# Reshaping a nanobody against a bacterial DUF5615 domain-containing protein

The nanobody covers a mixed surface on this DUF5615 domain-containing protein: a short helix and loop with small, mostly nonpolar side chains and exposed backbone, bordered by acidic and basic residues. All three binding loops (CDRs) and part of the framework meet it.

Target sequence: MRIILDENVDRRLKRGFAEEYEVVTVAEVGWAGKKDGELLRLAEKDFDALVSTDRGIPHQQNLSRFDLAVVLLRAKSNALEDLVPLMDEVNASLGSLEPGPVVRVPRGDR

Starting nanobody: QVQLQESGGGLVQAGGSLRLSCAASGRTDDIDSMGWFRQAPGKEREFVATITWSIGRSYYTDSVKGRFTISRDNAKNTVYLQMNSLKPDDTAVYYCAALALDDDDDSSNYGQYYWGQGTQVTVSS

Backbone model:
Amino acid sequence: MRIILDENVDRRLKRGFAEEYEVVTVAEVGWAGKKDGELLRLAEKDFDALVSTDRGIPHQQNLSRFDLAVVLLRAKSNALEDLVPLMDEVNASLGSLEPGPVVRVPRGDR
Amino acid sequence: QVQLQESGGGLVQAGGSLRLSCAASGRTDDIDSMGWFRQAPGKEREFVATITWSIGRSYYTDSVKGRFTISRDNAKNTVYLQMNSLKPDDTAVYYCAALALDDDDDSSNYGQYYWGQGTQVTVSS
Repeated sequence: MRIILDENVDRRLKRGFAEEYEVVTVAEVGWAGKKDGELLRLAEKDFDALVSTDRGIPHQQNLSRFDLAVVLLRAKSNALEDLVPLMDEVNASLGSLEPGPVVRVPRGDR
Repeated sequence: QVQLQESGGGLVQAGGSLRLSCAASGRTDDIDSMGWFRQAPGKEREFVATITWSIGRSYYTDSVKGRFTISRDNAKNTVYLQMNSLKPDDTAVYYCAALALDDDDDSSNYGQYYWGQGTQVTVSS
């Protein structure tokens, strides 16, 4: 499974992913500064999932048109220490991806 | 700090080939990826190709897939862009880019792009 981390995700979060996942960042692939629509079009070609903290993506884009899962991290901040606790649930969600464009972590009522 | 030196640009007829080289120097231990962007007159700089250091995977813009190949020499912190089947639309200044940590910036979590000076590629019909 190939995963791309959005520009706003701390690149050190890569180490929290399960070893079987290939994880890179938007910056590593040369796509820094791309607007969300263009990023999604580029990413769907080479990746299975985009991981982001940008809660606006589902409101700004019709995600159902992309062959790409979007995992939204809902932490109190973008700081690494606030993202790391989410990684067990992120890895579980990636291992059981269901039909549908958006997975929120933590889920629902948290 | 990372410094990038491109070479290999020039004038070539359509259908021809060129090989660009980019050597990184300075603080090269923290390079995450290297690649190529290009800028034609009156246009914005556009992504061409990258190769990641961690997994060695390459990514290409659609218009160059199957014609261009990016490769890396790990021992020399050097990347190459082999450009085959060149078209007039490939005419541009080609810039080497590297994503690396900035040693003066606590924002190292995201890295910073470093850029070469560019090398002109001109494809005549």

All structures and binding changes here are computed, and none is confirmed by measurement. Numbering is sequential along each chain, with no antibody scheme. Each step makes replacements in the reference, the best design so far, and is compared with it.

## Step 1: T52Y and Y110E

The T52Y, Y110E variant's predicted grip is much looser than before. In the reference, binder Thr52 rests against target Glu28, and binder Tyr110 covers target Asn8, Val9 and Asp10. The variant has no reliable placement, so crowding at 52 and repulsion from target Asp10 are only possible explanations.

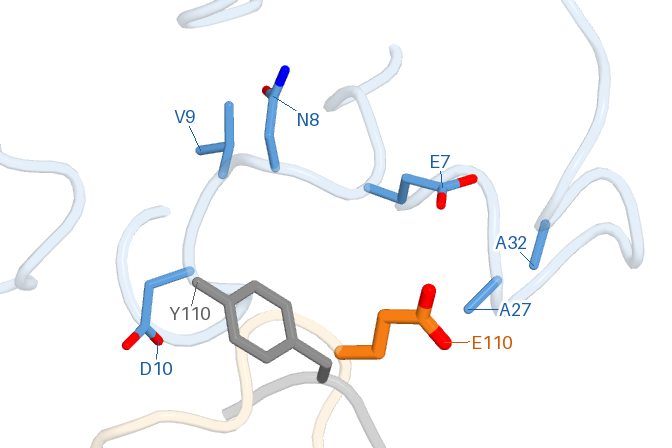
Y110E near target Asn8, Val9 and Asp10, with the old side chain gray, the new one orange and target residues blue. Dashes in these pictures mark polar contacts in a single prediction; the text goes by what most predictions agree on, which may be fewer bonds.

## Step 2: L101Y

On this prediction, L101Y would make binding stronger, and the variant becomes the reference. Both side chains at this CDR3 position lie against target Arg11, but an aromatic ring may suit arginine's flat, charged end better. The gain comes although binder Asn109 loses its backbone hydrogen bond with that arginine.

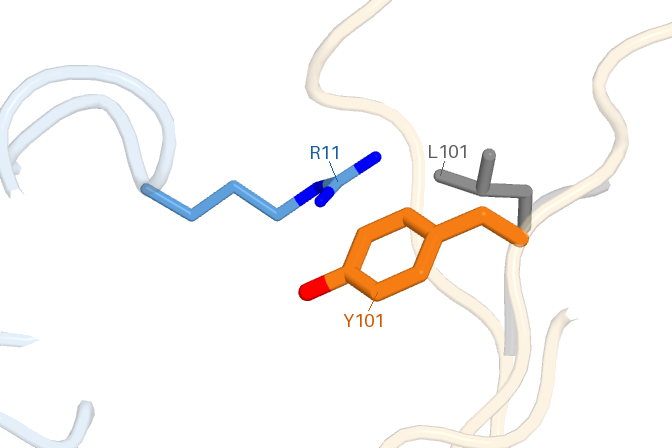
L101Y beside target Arg11.

## Step 3: I55E

I55E in the binder greatly weakens predicted binding. Ile55 in CDR2 makes a nonpolar contact with target Val24, whereas the glutamate variant cannot be placed with confidence. An acid probably fares badly so near target Glu22 and Glu28.

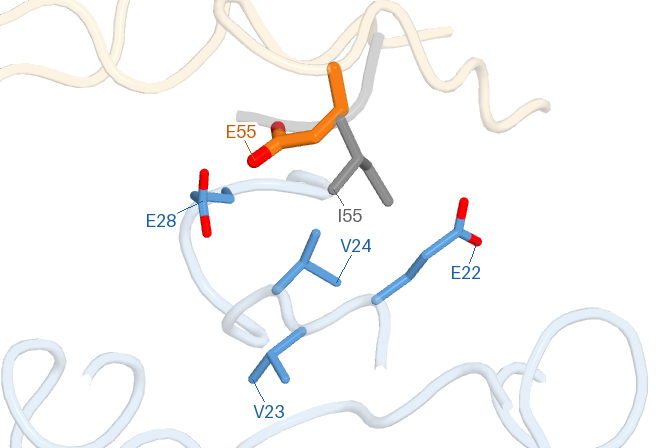
I55E overlaid on the earlier pose, near target Glu22, Val24 and Glu28.

## Step 4: T50W

Here is the call for T50W: predicted binding is sharply down. Binder Thr50 in CDR2 touches target Val29 and hydrogen-bonds to its backbone. No dependable complex emerges with tryptophan, which lacks the hydroxyl and is probably too large for this close approach.

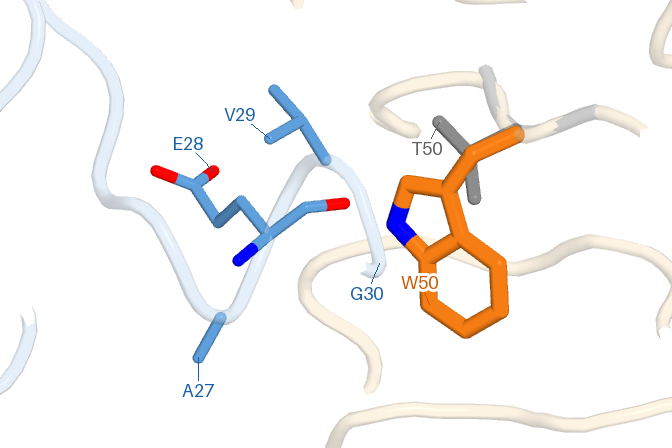
T50W overlaid on the earlier pose, near target Glu28, Val29 and Gly30.

## Step 5: T52S and Y59R

T52S with Y59R is expected to weaken the complex greatly, leaving its arrangement uncertain. Binder Tyr59 in CDR2 lies against target Val29, Asp46 and Phe47. Arginine would bring charge to that partly nonpolar patch, while serine trims the side chain touching target Glu28. Either could be responsible.

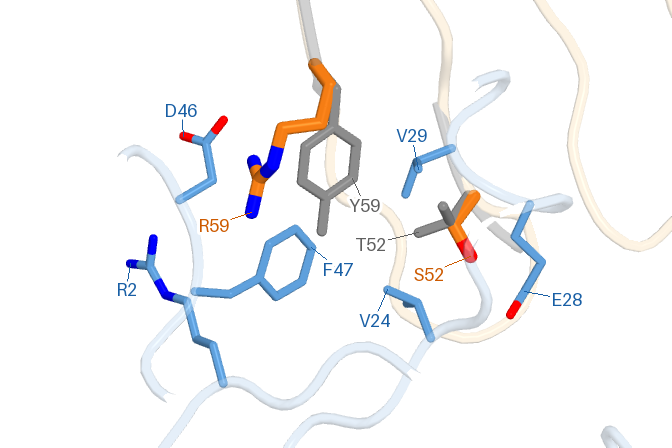
Y59R and T52S overlaid on the earlier pose, near target Glu28, Val29, Asp46 and Phe47.

## Step 6: R57D and Y113L

With R57D and Y113L, the modelled grip is far looser, and no clear binding mode remains. Binder Arg57 forms a salt bridge with target Glu22, which aspartate would likely repel. Binder Tyr113 touches target Ala27 and Ala32 and hydrogen-bonds to the former's backbone, a bond leucine's side chain cannot make.

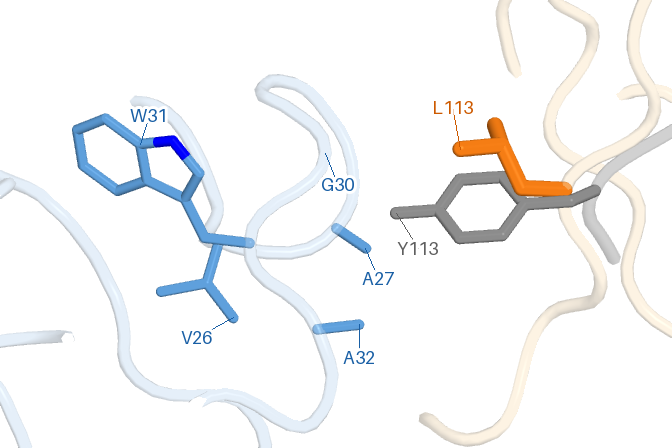
Y113L near target Ala27, Gly30 and Ala32.

## Step 7: D32S, R57D, S108N and Y113D

On this prediction, D32S, R57D, S108N and Y113D would make binding much weaker. In the reference, binder Asp32 touches target Glu28, and binder Ser108 only grazes target Arg12. The new contacts are uncertain, but removing binder Arg57 and Tyr113 again is a plausible cause.

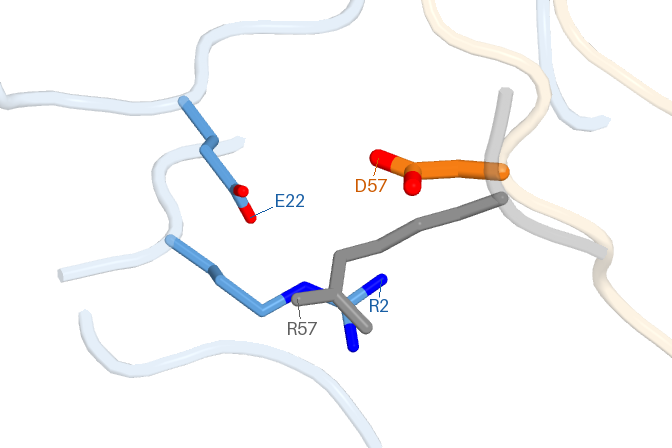
R57D near target Arg2 and Glu22.

## Step 8: S33K and Y101D

S33K and Y101D together greatly weaken computed binding, with no settled placement. Binder Ser33 in CDR1 hydrogen-bonds to the backbone of target Glu28, where a long lysine may not fit. Aspartate also removes the ring beside target Arg11, and the two effects cannot be separated.

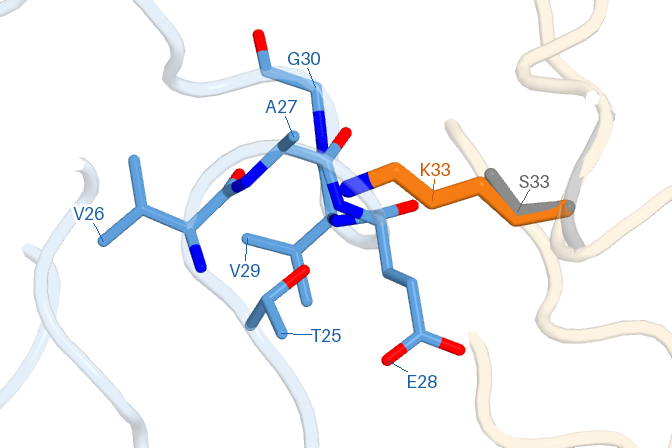
S33K overlaid on the earlier pose, near target Ala27, Glu28 and Val29.

## Step 9: I55F, Y59H, Y101R and N109D

For I55F, Y59H, Y101R and N109D, predicted binding is down. Binder position 55 shifts its contact from target Val24 to Glu22. Binder His59 hydrogen-bonds to target Arg2 but gives up target Asp46 and Phe47. Target Arg11 gains a salt bridge from binder Asp109 yet hardly meets binder Arg101. The new polar contacts apparently fail to repay the lost aromatic packing.

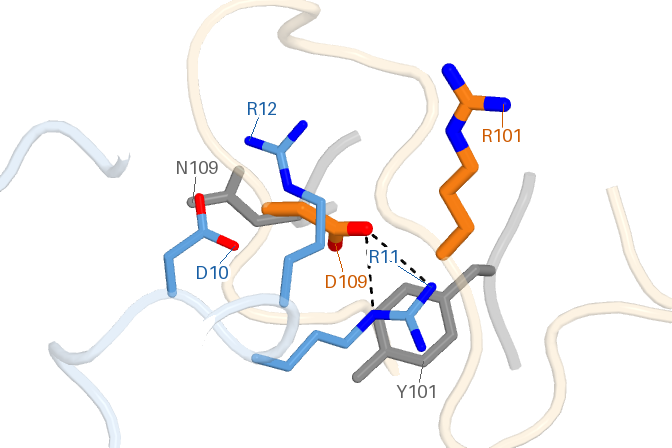
N109D and Y101R near target Asp10, Arg11 and Arg12.

## Step 10: S108H and N109D

S108H with N109D is expected to weaken the complex. Binder His108, like the serine, only brushes target Arg12. Binder Asn109 hydrogen-bonds to target Asp10, whereas aspartate sets one negative charge beside another, making it the likelier cause.

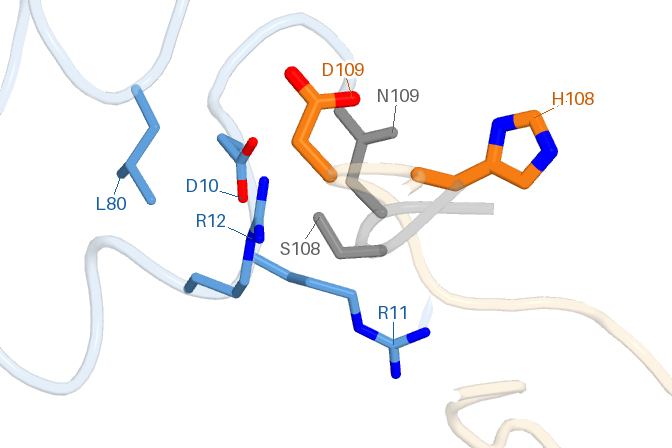
N109D and S108H near target Asp10, Arg11 and Arg12.

## Step 11: T52P, S54H, S108I and Y113E

The T52P, S54H, S108I, Y113E variant's predicted grip is far looser. Binder Pro52 touches target Val24 instead of Glu28, and binder His54 loses serine's hydrogen bond to that glutamate. Binder Ile108 stays marginal, while Glu113 makes no lasting contact. Binder Thr50 also switches its hydrogen bond from the backbone of target Val29 to that of Glu28, suggesting a disturbed central fit.

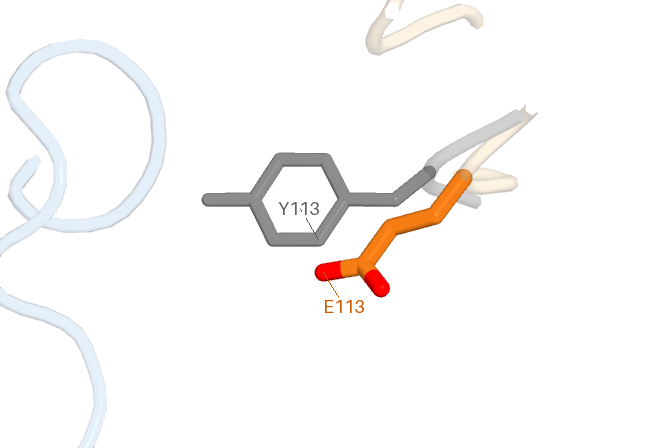
Y113E with the old binder overlaid on the new pose and no target residue near enough to draw.

## Step 12: D32P, I55T, D105L and N109Y

On this prediction, D32P, I55T, D105L and N109Y would make binding stronger, and all four enter the reference. Binder Pro32 keeps the contact with target Glu28 without aspartate's like charge. Binder Tyr109 trades a hydrogen bond to target Asp10 for packing across target Asp10 and Arg12 and a backbone hydrogen bond with target Arg11. Binder Asp30 gains a salt bridge to Arg11 as well.

Binder Thr55 only skims the surface, and position 105 has no stable contact before or after. Charge relief and broader packing may explain the gain, but no replacement is isolated.

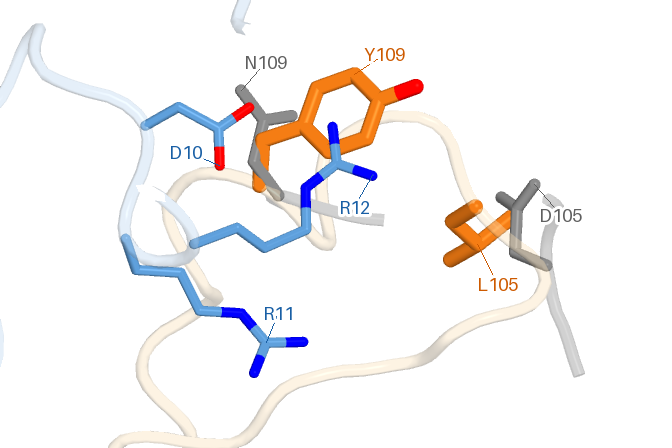
N109Y and D105L, shown with target Asp10, Arg11 and Arg12.

## Step 13: D103F and Y113F

D103F and Y113F in the binder weaken predicted binding. Target Arg11 loses its salt bridges with binder Asp103 and Asp30. Binder Phe113 touches target Ala27 and Gly30 but lacks the hydroxyl for the hydrogen bond to the backbone. Either polar loss could matter.

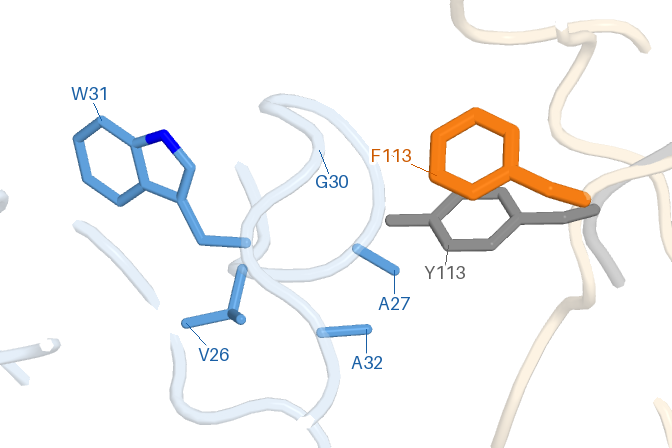
Y113F near target Ala27, Gly30 and Ala32.

## Step 14: T50K, T55W, R57N and Y113F

The call for T50K, T55W, R57N and Y113F is that predicted binding is steeply down, with no trustworthy arrangement. The set adds bulk at 55 and removes the groups that bond to target Glu22 and the backbone of target Val29 and Ala27. These losses probably compound one another.

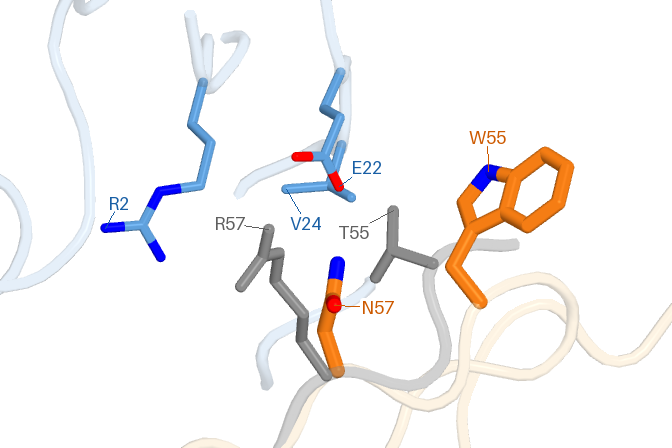
T55W and R57N overlaid on the earlier pose, near target Arg2, Glu22 and Val24.

## Step 15: S33G, T50H, Y101K and Y113F

S33G, T50H, Y101K and Y113F are expected to weaken the complex greatly, and its geometry is unresolved. Each replaced residue carries a hydroxyl and hydrogen-bonds to the target stretch from Ala27 to Val29. Stripping that network is a likely cause, and binder Lys101 may also repel target Arg11.

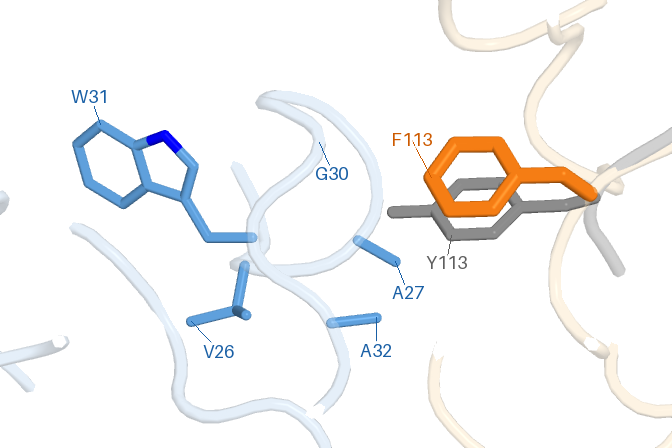
Y113F overlaid on the earlier pose, near target Ala27, Gly30 and Ala32.

## Step 16: Y113W

The Y113W variant's computed grip is looser than before. Tryptophan only grazes target Ala27, Glu28 and Gly30, losing tyrosine's close packing and its hydrogen bond to the backbone. Because this replacement stands alone, it suggests that the site needs tyrosine's shape or hydroxyl more than aromatic bulk.

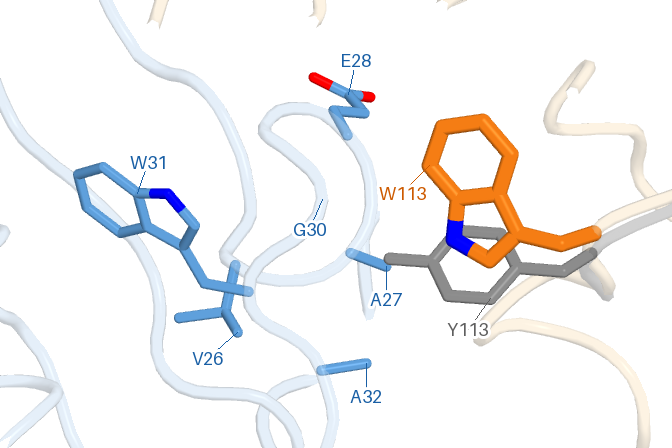
Y113W near target Ala27, Glu28 and Gly30.

## Step 17: Y109N and Y110K

On this prediction, Y109N and Y110K would leave binding about the same, so the reference stays. Binder Asn109 still touches target Asp10 but loses the contacts with target Arg11 and Arg12. Binder Lys110 lets go of the target loop from Asn8 to Asp10. The contacts do not explain why this costs so little.

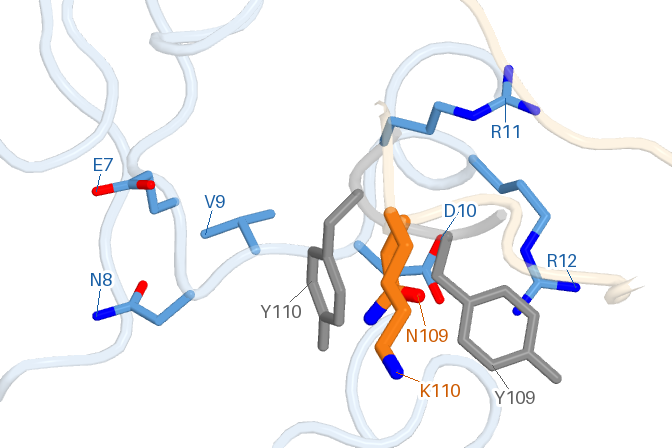
Y109N and Y110K along the target stretch from Glu7 to Arg12.

## Step 18: T52I and A100Q

T52I and A100Q in the binder strengthen predicted binding, and both are carried forward. Binder Ile52 keeps threonine's contact with target Glu28 and also reaches target Val24. Position 100 has no persistent target contact with either side chain. Added nonpolar packing is the natural inference, although glutamine could act indirectly.

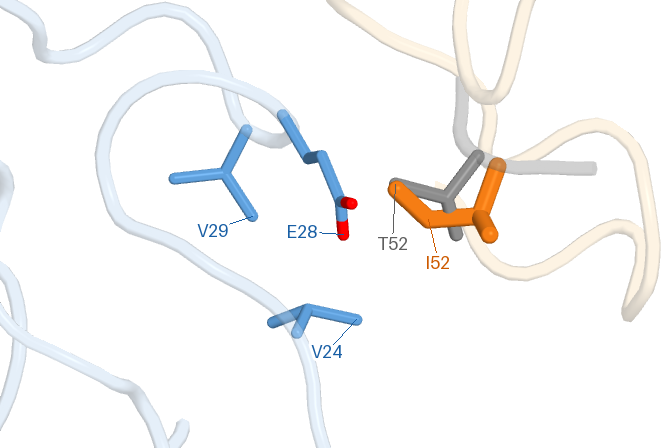
T52I near target Val24, Glu28 and Val29.

## Step 19: Y59F, Y101K, S108D and Y109P

For Y59F, Y101K, S108D and Y109P, predicted binding is sharply down. Binder Phe59 keeps tyrosine's contacts, which points to CDR3 as the likelier problem. There, Lys101 loses the packing against target Arg11 and the hydrogen bond to target Glu28. Binder Asp108 loses a backbone hydrogen bond to target Arg11, and binder Pro109 no longer reaches target Arg12. Binder Tyr113 also loses its packing against target Ala27 and Ala32.

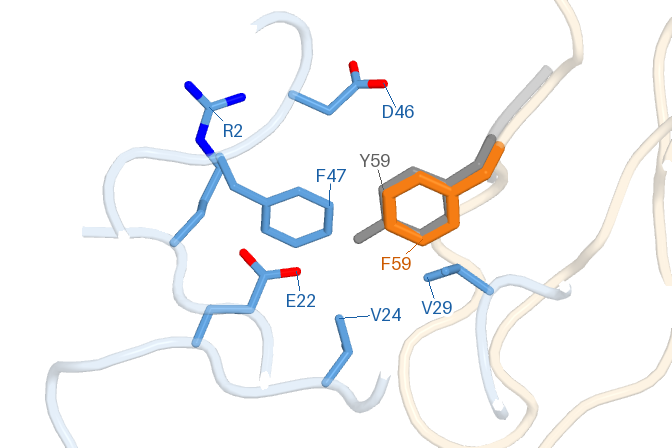
Y59F near target Val29, Asp46 and Phe47.

## The resulting design and what the target favors

The best design comes from step 18 and carries D32P, T52I, I55T, A100Q, L101Y, D105L and N109Y. It is predicted to bind far better than the start, with a confidently modelled interface.

Final nanobody: QVQLQESGGGLVQAGGSLRLSCAASGRTDDIPSMGWFRQAPGKEREFVATIIWSTGRSYYTDSVKGRFTISRDNAKNTVYLQMNSLKPDDTAVYYCAALQYDDDLDSSYYGQYYWGQGTQVTVSS

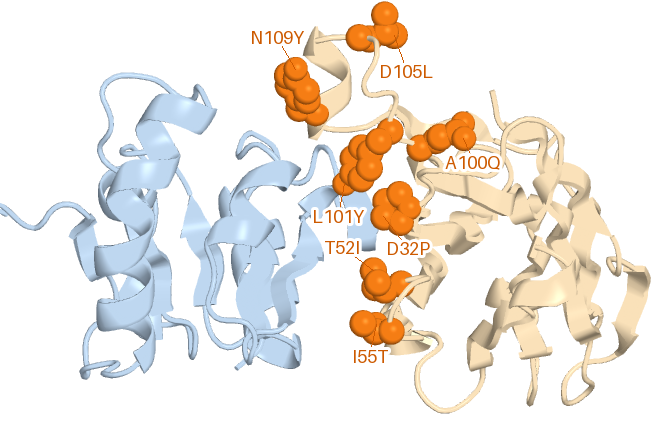
The whole final complex, with the target pale blue, the binder pale orange and side chains that differ from the start as orange spheres.

The predictions favor a close fit around target Ala27 to Ala32. Small binder Ser33 and Thr50, together with Tyr113, offer hydroxyls to its backbone, while binder Phe37, Phe47 and Leu99 supply nonpolar contact. Beside this core, they favor nonpolar Ile52 and an aromatic ring at binder position 59.

At the charged border, the favored design pairs binder Tyr101 and Asp103 with target Arg11, binder Arg57 with target Glu22, binder Asp62 with target Lys45, and uncharged binder Pro32 with target Glu28. Tyr101 is the only gain shown in isolation, and binder positions 109 and 110 tolerate some change.

The predictions argue most directly against tryptophan at binder position 50 or 113 and glutamate at 55. Combined replacements also caution against acids at 57 or 109, charge at 101, and giving up the hydroxyls at 33, 50 and 113.